# Antibody mutations against a macro domain-containing protein from Actinomycetes

Target sequence: MVVIEVVRGDITEENVDAVVTAANESLLGGGGVDGAVHRAAGPRLAEAGAAIGPCLPGDAMATPAFDLDPPIRHVIHTVGPVWEGGDQGEAEVLASCYRRSVQVAEELGARSMAFPAIATGVYGYPAD

Starting antibody Fv, numbered sequentially along each chain: VH: EVQLVESGGGLVQPGGSLRLSCAASGFTSISSYVHWVRQAPGKGLEWVAYIRLSNGVTYYADSVKGRFTISADTSKNTAYLQMNSLRAEDTAVYYCARDNLRLGVGNFAYWGQGTLVTVSS VL: DIQMTQSPSSLSASVGDRVTITCRASQSGLGTVAWYQQKPGKAPKLLIYSTDYLQSGVPSRFSGSRSGTDFTLTISSLQPEDFATYYCQQIYRGSYTFGQGTKVEIK

A model of the two together, with the target as the first chain:
Amino acid sequence: MVVIEVVRGDITEENVDAVVTAANESLLGGGGVDGAVHRAAGPRLAEAGAAIGPCLPGDAMATPAFDLDPPIRHVIHTVGPVWEGGDQGEAEVLASCYRRSVQVAEELGARSMAFPAIATGVYGYPAD
Amino acid sequence: EVQLVESGGGLVQPGGSLRLSCAASGFTSISSYVHWVRQAPGKGLEWVAYIRLSNGVTYYADSVKGRFTISADTSKNTAYLQMNSLRAEDTAVYYCARDNLRLGVGNFAYWGQGTLVTVSS
Amino acid sequence: DIQMTQSPSSLSASVGDRVTITCRASQSGLGTVAWYQQKPGKAPKLLIYSTDYLQSGVPSRFSGSRSGTDFTLTISSLQPEDFATYYCQQIYRGSYTFGQGTKVEIK
Repeated sequence: MVVIEVVRGDITEENVDAVVTAANESLLGGGGVDGAVHRAAGPRLAEAGAAIGPCLPGDAMATPAFDLDPPIRHVIHTVGPVWEGGDQGEAEVLASCYRRSVQVAEELGARSMAFPAIATGVYGYPAD
Repeated sequence: EVQLVESGGGLVQPGGSLRLSCAASGFTSISSYVHWVRQAPGKGLEWVAYIRLSNGVTYYADSVKGRFTISADTSKNTAYLQMNSLRAEDTAVYYCARDNLRLGVGNFAYWGQGTLVTVSS
Repeated sequence: DIQMTQSPSSLSASVGDRVTITCRASQSGLGTVAWYQQKPGKAPKLLIYSTDYLQSGVPSRFSGSRSGTDFTLTISSLQPEDFATYYCQQIYRGSYTFGQGTKVEIK
């Protein structure tokens, strides 16, 4: 059974087994939350992303958490939709990101995970 | 307990075809990959192909591209390697391998015992 | 394709020796490396993943490291069960490239 809480905080500081990052298809890092996750995990996160990439929009892939461990043992990389008016299947791709990320976490045996507000500027509506 | 069992190897003439199977037990994950790795007699390891179980995405080594096809039936927890237009240099023990998702992708934590394919006239 | 040059191709060593095996990637800044041990007639066994993480159940005498494009497997004090062939594997963008192997033999 998975318990979901909405909290305010820095995702890299959450006491959880896995964190989800809003990655780009390269998995080599970027801005925003993904940039913060990469800075906190260290350069080996981009090396691991390079090993497993590319990751298609709507999919999720796991790496070790590197310098975030402890307490965070896993980083789950998911690629959200690019906003193109809201009628190109963006909501379905975003839903797939959440669904696949939860499935990956379950398969990892993670007892807890943290999500950022994924694709807020790309989704076209306020995240809250 | 996780186990992988390959089958389908044997003797075949050049230009022939074989289909290998990799039956898995103890796996519940679809977020990982199934790989085929081969080893020619007295030689090193050569990665052949993978399939990502969740979405069916495949990738092949250049040496087999166009001749080999990897597939999976997740309901039977089995992956397959269809090998066509076989050549003498395809002679090898063929292993299936799977990653342990907890370690990240690209770690072949689980291996079968291999099945021998001999391509000889 | 990325090439992995593994050296040496073979070595002779005594129990207790420190053994170092190196793989050099043809390009810098790419992916991760895994290390495998293989004994005759057996499937490979994972030792090291993500360059320097030790697989569960593998003795602590094994370690991995990286300097630039050089990846190293070290056995700090060779034991009788460590005589085997060792392979590195570079993992990059769904591409998996093995080194040619290093056979560690009894001196």

Every structure here is predicted, and every binding outcome is computed rather than measured.

## Trial 1

With S to Y at heavy position 54, L to V at heavy position 101 and G to S at light position 31, the modelled complex seems more tightly bound. Heavy S54 only grazes target D59 and R100, whereas the broad tyrosine ring lies against both. Heavy V101 draws back from target E107 and L108, and light S31 makes little contact. Elsewhere, heavy V105 gains packing with target A48, and light L30 with target L28 and A46. The ring is a plausible contributor, though its effect is not isolated. This design becomes the reference for further mutations.

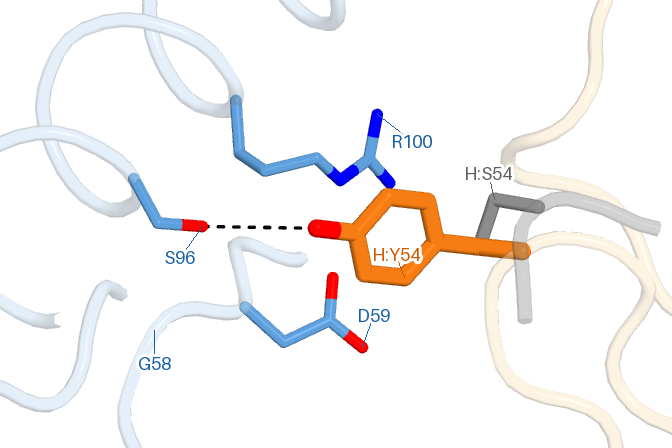
S to Y at heavy position 54, with the old side chain gray, the new one orange, and target G58, D59, S96 and R100 blue. Each close-up shows one of several predicted models, with close polar atoms joined by dashes; only those that persist from model to model count as bonds in the text.

## Trial 2

Checked in silico, R to Y at heavy position 52, R to H at heavy position 102 and Y to M at light position 53 look like a wash. Heavy Y52 gives up a salt bridge to target D59 but hydrogen bonds to both D59 and R100, and it removes a positive charge close to the latter. Heavy H102 adds a hydrogen bond to the backbone of target L108, while light M53 loses contact with target F66. Gains and losses may cancel, and the reference stays.

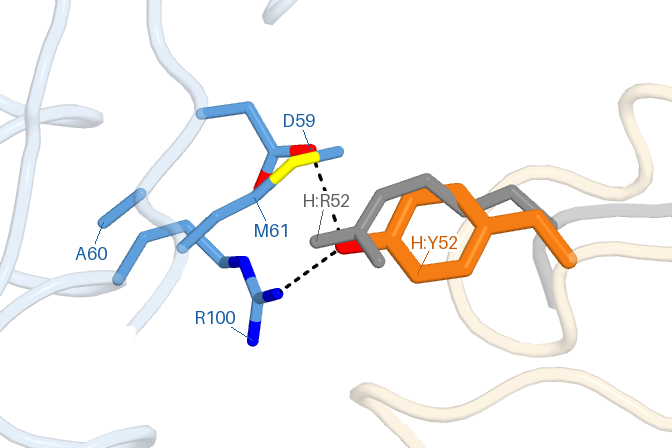
R to Y at heavy position 52, with target D59, A60, M61 and R100.

## Trial 3

For G to I at light position 29 and T to V at light position 32, the predicted binding verdict is favorable. Valine replaces threonine's hydroxyl with a methyl group and settles against target E47, previously only brushed. Light R93 regains a backbone hydrogen bond to target A51. Neither residue at light position 29 makes steady contact, so any benefit there may come from restraining a flexible loop. Both mutations enter the reference.

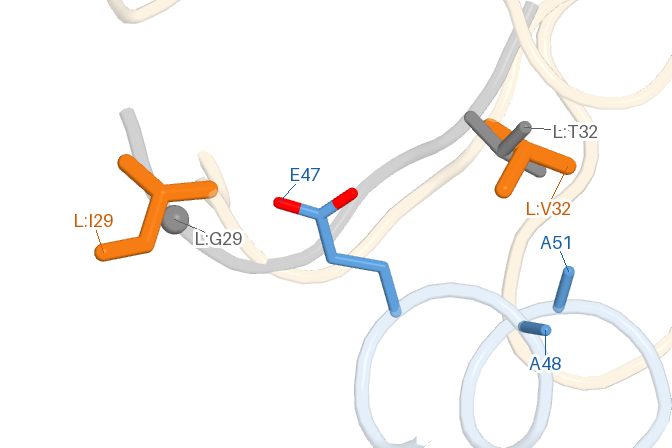
T to V at light position 32 and G to I at light position 29, with target E47, A48 and A51.

## Trial 4

With Y to S at heavy position 54, G to P at heavy position 104 and D to F at light position 52, the modelled complex seems far more loosely bound. No reliable pose emerges, so only the old contacts offer clues. Phenylalanine cannot keep the salt bridge from light D52 to target R44, and serine lacks the ring that covers target D59 and R100. Proline may also distort the third heavy loop. The reference is unchanged.

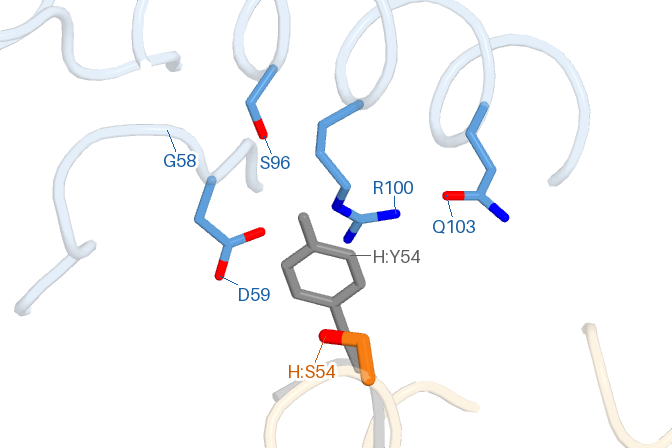
Y to S at heavy position 54, overlaid on the reference pose, with target D59, R100 and Q103.

## Trial 5

Checked in silico, S to K at light position 50 and T to I at light position 51 look like a large downgrade. In the reference, the backbone of light S50 hydrogen bonds to target R44, which light T51 only skims. The variant cannot be placed with confidence. A lysine here might repel that arginine, and the two bulkier side chains might crowd the loop. Neither mutation is kept.

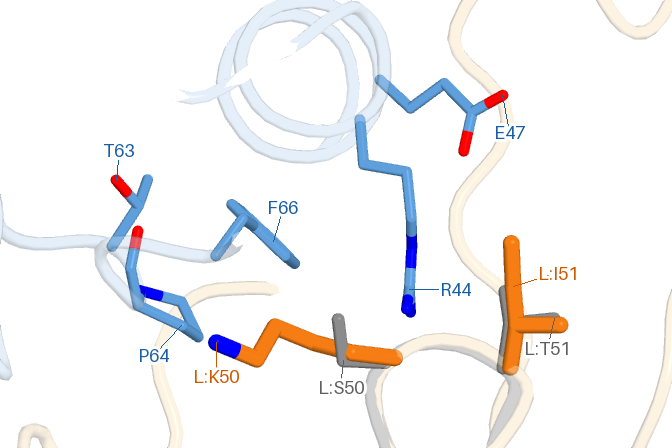
S to K at light position 50 and T to I at light position 51, overlaid on the reference pose, with target R44, E47 and F66.

## Trial 6

For S to L at heavy position 29, L to I at heavy position 103 and R to K at light position 93, the predicted binding verdict is strongly unfavorable. The new arrangement is uncertain, but leucine lacks the hydroxyl through which heavy S29 can bond to target E107. Lysine preserves the charge of light R93, yet may not reproduce its hydrogen bond to the backbone of target S26 or its packing against target L28. Heavy L103 has little contact to lose. The reference stands.

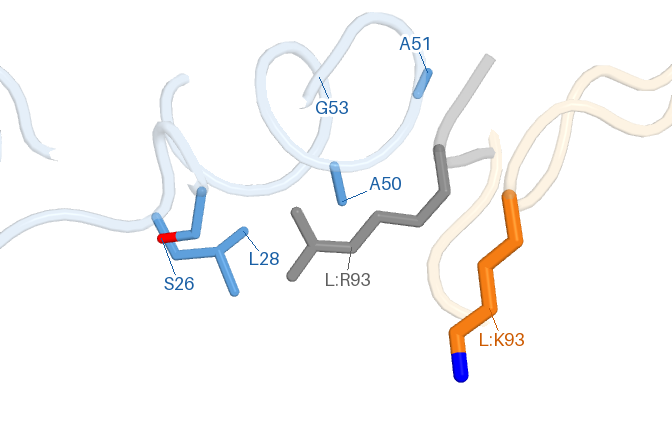
R to K at light position 93, with target S26, L28, A50 and A51.

## Trial 7

With I to F at heavy position 30, V to A at heavy position 101 and V to I at light position 32, the modelled complex seems much more loosely bound. Heavy F30 loses isoleucine's packing against target Q103 and its backbone hydrogen bond to target E107. Heavy A101 no longer reaches that glutamate, and heavy S31 loses its bond to target R100. Light I32 adds contact with target A51, apparently too little to offset the losses along the other helix. None is retained.

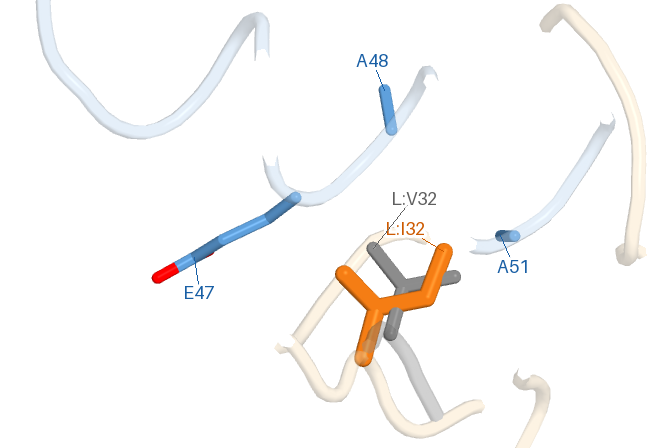
V to I at light position 32, with target E47, A48 and A51.

## Trial 8

Checked in silico, Y to S at heavy position 54 and L to P at light position 30 look like a major downgrade. Heavy S54 scarcely reaches target D59 and R100. Light P30 keeps contact with target E47 but loses A46. Light V32 also slips off target E47, and light R93 and G94 lose backbone bonds to target A50 and A51, respectively, suggesting that proline disturbs how both loops sit. The reference is kept.

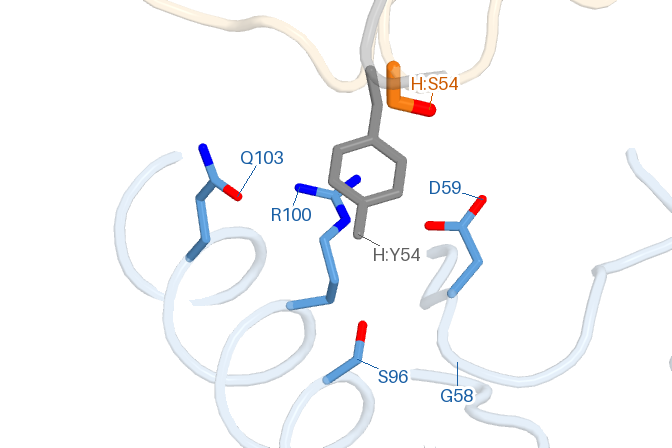
Y to S at heavy position 54, with target D59, R100 and Q103.

## Trial 9

For Y to T at heavy position 54, L to T at light position 30 and S to A at light position 31, the predicted binding verdict is strongly unfavorable. There is no dependable pose to inspect. Threonine is probably too short to replace either heavy Y54 against target D59 and R100 or light L30 against target A46 and E47. Light S31 has only marginal contact in the reference. All three mutations are dropped.

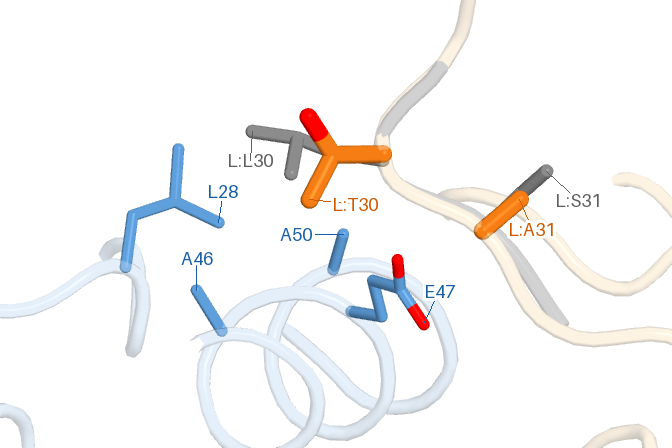
L to T at light position 30 and S to A at light position 31, with target L28, A46, E47 and A50.

## Trial 10

With Y to M at heavy position 54 and G to S at light position 94, the modelled complex seems far more loosely bound. The flexible methionine leaves target D59 and lies against target R100, V104 and E107. Light S94 adds a hydrogen bond to the backbone of target I52. However, heavy I30 loses its hold on target Q103 and E107, and heavy S31 its bond to target R100. The new contacts appear to be poor substitutes for these, and the reference stays.

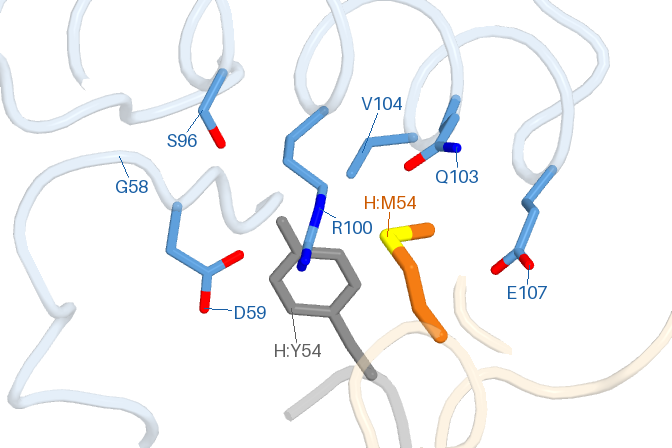
Y to M at heavy position 54, with target D59, R100, V104 and E107.

## Trial 11

Checked in silico, V to N at heavy position 57 and S to V at light position 31 look like a large downgrade. Heavy position 57 only brushes target L56 with either side chain, and light V31 loses a faint contact with target E47. These local changes hardly explain the result. The cost may be indirect, since light R93 and G94 both lose backbone hydrogen bonds to target A51. Neither mutation carries forward.

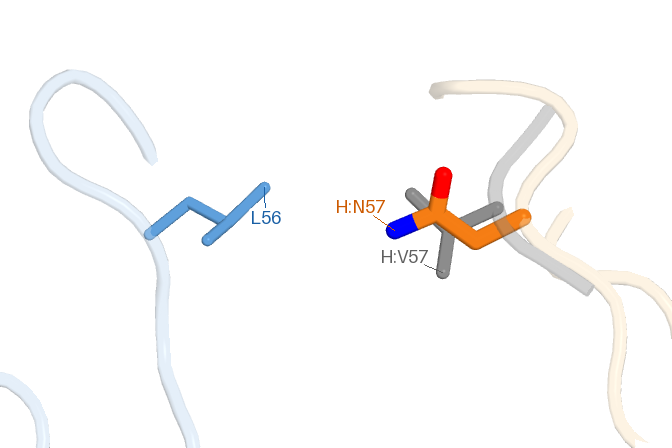
V to N at heavy position 57, with target L56.

## Trial 12

For V to H at light position 32 and D to W at light position 52, the predicted binding verdict is strongly unfavorable. Tryptophan removes the negative charge that pairs with target R44, and histidine puts a larger, polar ring where valine rests against target E47. Lost charge pairing and crowding are both plausible, but no trustworthy pose is available to show either. The reference is unchanged.

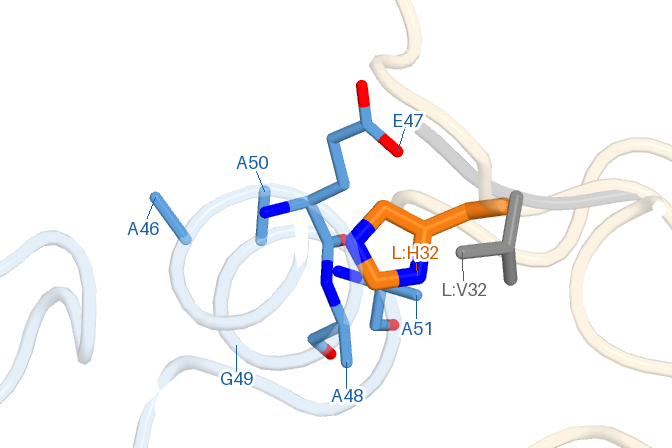
V to H at light position 32, overlaid on the reference pose, with target A46 through A51.

## Trial 13

With Y to S at heavy position 54 and I to G at light position 29, the modelled complex seems more loosely bound. Both mutations restore starting residues. Heavy S54 and N55 now hydrogen bond to target D59, but the ring's packing against target D59 and R100 is gone. Light G29, like isoleucine, makes no steady contact, yet light R93 loses the backbone bond to target A51 gained in trial 3. This fits an indirect, loop-shaping role for light I29. The reference stands.

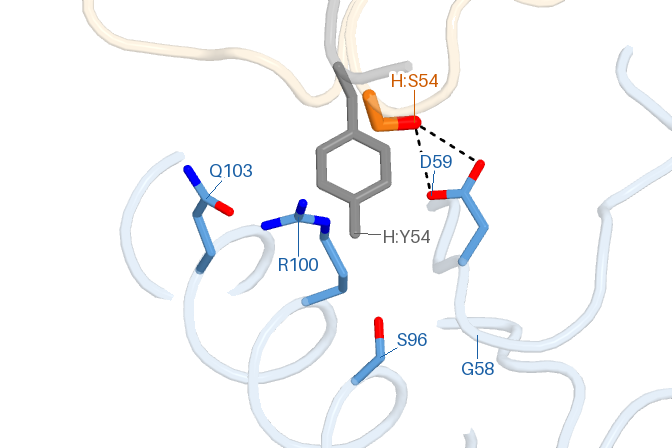
Y to S at heavy position 54, with target G58, D59, S96 and R100.

## Trial 14

Checked in silico, V to N at heavy position 105 and Y to L at light position 53 look like a downgrade. Heavy N105 keeps contact with target I52 and gains hydrogen bonds to the backbone of target A62, but leaves target A48. Burying a polar amide in this nonpolar patch may cost more than those bonds return. Light L53 meets target P64 instead of F66, and light S50 loses its backbone bond to target R44. Neither mutation is kept.

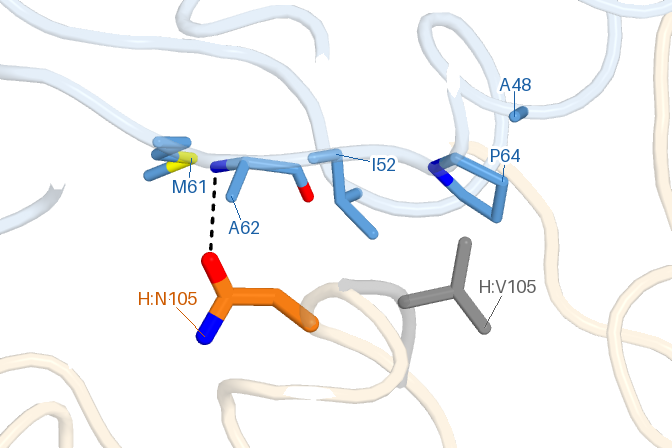
V to N at heavy position 105, with target A48, I52, A62 and P64.

## Trial 15

For L to Y at heavy position 103, S to N at light position 31 and D to E at light position 52, the predicted binding verdict is strongly unfavorable. The variant's placement is unresolved. Glutamate keeps the charge of light D52, but its extra length may spoil the salt bridge to target R44. The other mutations add bulk near target P64 and E47 and could equally be responsible. The reference stays.

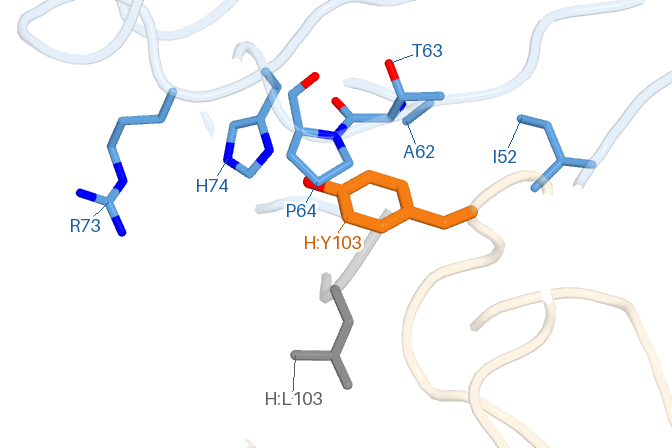
L to Y at heavy position 103, overlaid on the reference pose, with target P64, R73 and H74.

## Trial 16

With N to A at heavy position 107 and Y to M at light position 53, the modelled complex seems more tightly bound. Light M53 trades packing against target F66 for a glancing contact with target R44, and light S50 gains another hydrogen bond to that arginine. Heavy position 107 has no steady contact before or after, but heavy R102 gains a bond to the backbone of target L108. Light R93 and G94 lose their backbone bonds to target A51, so the contacts explain the improvement only partly. The same methionine appears in the neutral trial 2, and neither trial isolates it. Both mutations enter the reference.

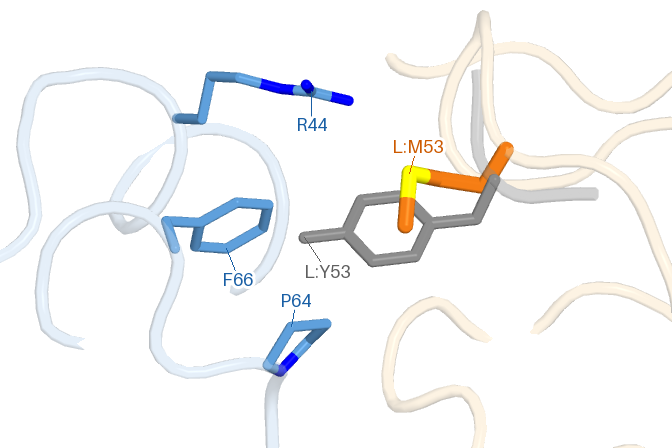
Y to M at light position 53, with target R44, P64 and F66.

## What the target wants from a binder

The best design combines the mutations of trials 1, 3 and 16: heavy Y54, V101 and A107 with light I29, S31, V32 and M53. It is predicted to bind far better than the starting antibody, and its interface is modelled with confidence.

Final sequence: VH: EVQLVESGGGLVQPGGSLRLSCAASGFTSISSYVHWVRQAPGKGLEWVAYIRLYNGVTYYADSVKGRFTISADTSKNTAYLQMNSLRAEDTAVYYCARDNVRLGVGAFAYWGQGTLVTVSS VL: DIQMTQSPSSLSASVGDRVTITCRASQSILSVVAWYQQKPGKAPKLLIYSTDMLQSGVPSRFSGSRSGTDFTLTISSLQPEDFATYYCQQIYRGSYTFGQGTKVEIK

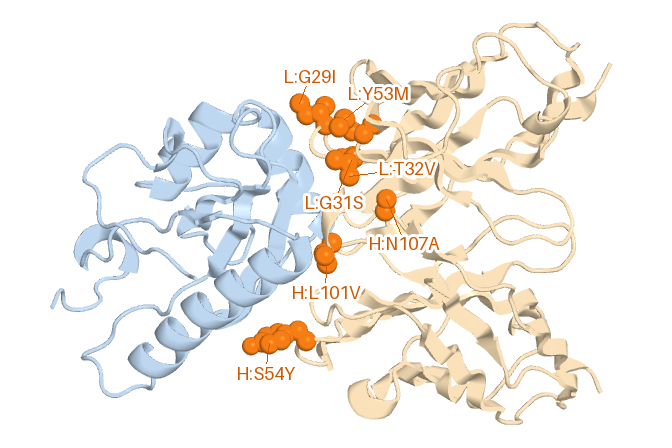
The whole final complex, with the target pale blue, the binder pale orange and side chains that differ from the start as orange spheres.

On the heavy chain, the predictions favor small hydroxyl side chains at positions 29 and 31, which between them bond to target R100 and E107, with I30 against target Q103. They favor tyrosine at position 54, spanning target D59 and R100; every variant replacing it with serine, threonine or methionine fares worse, though always alongside other mutations. Valine suits position 105, beside nonpolar target A48 and P64. Heavy positions 52 and 102, facing target D59 and L108, appear more tolerant.

On the light chain, the predictions favor aspartate at position 52 and serine at position 50 around target R44. Aliphatic L30 and V32 lie against target E47, which also pairs with the unmutated light R66, while light positions 91 to 93 cover target A50 and A51. Residues without steady contact, such as light I29 and heavy A107, may help by shaping loops.

The predictions disfavor combinations that put positive charge near target R44, enlarge light D52, shorten light L30 or pull the first heavy loop off its target helix. Extra hydrogen bonds do not reliably make up for lost packing on this surface.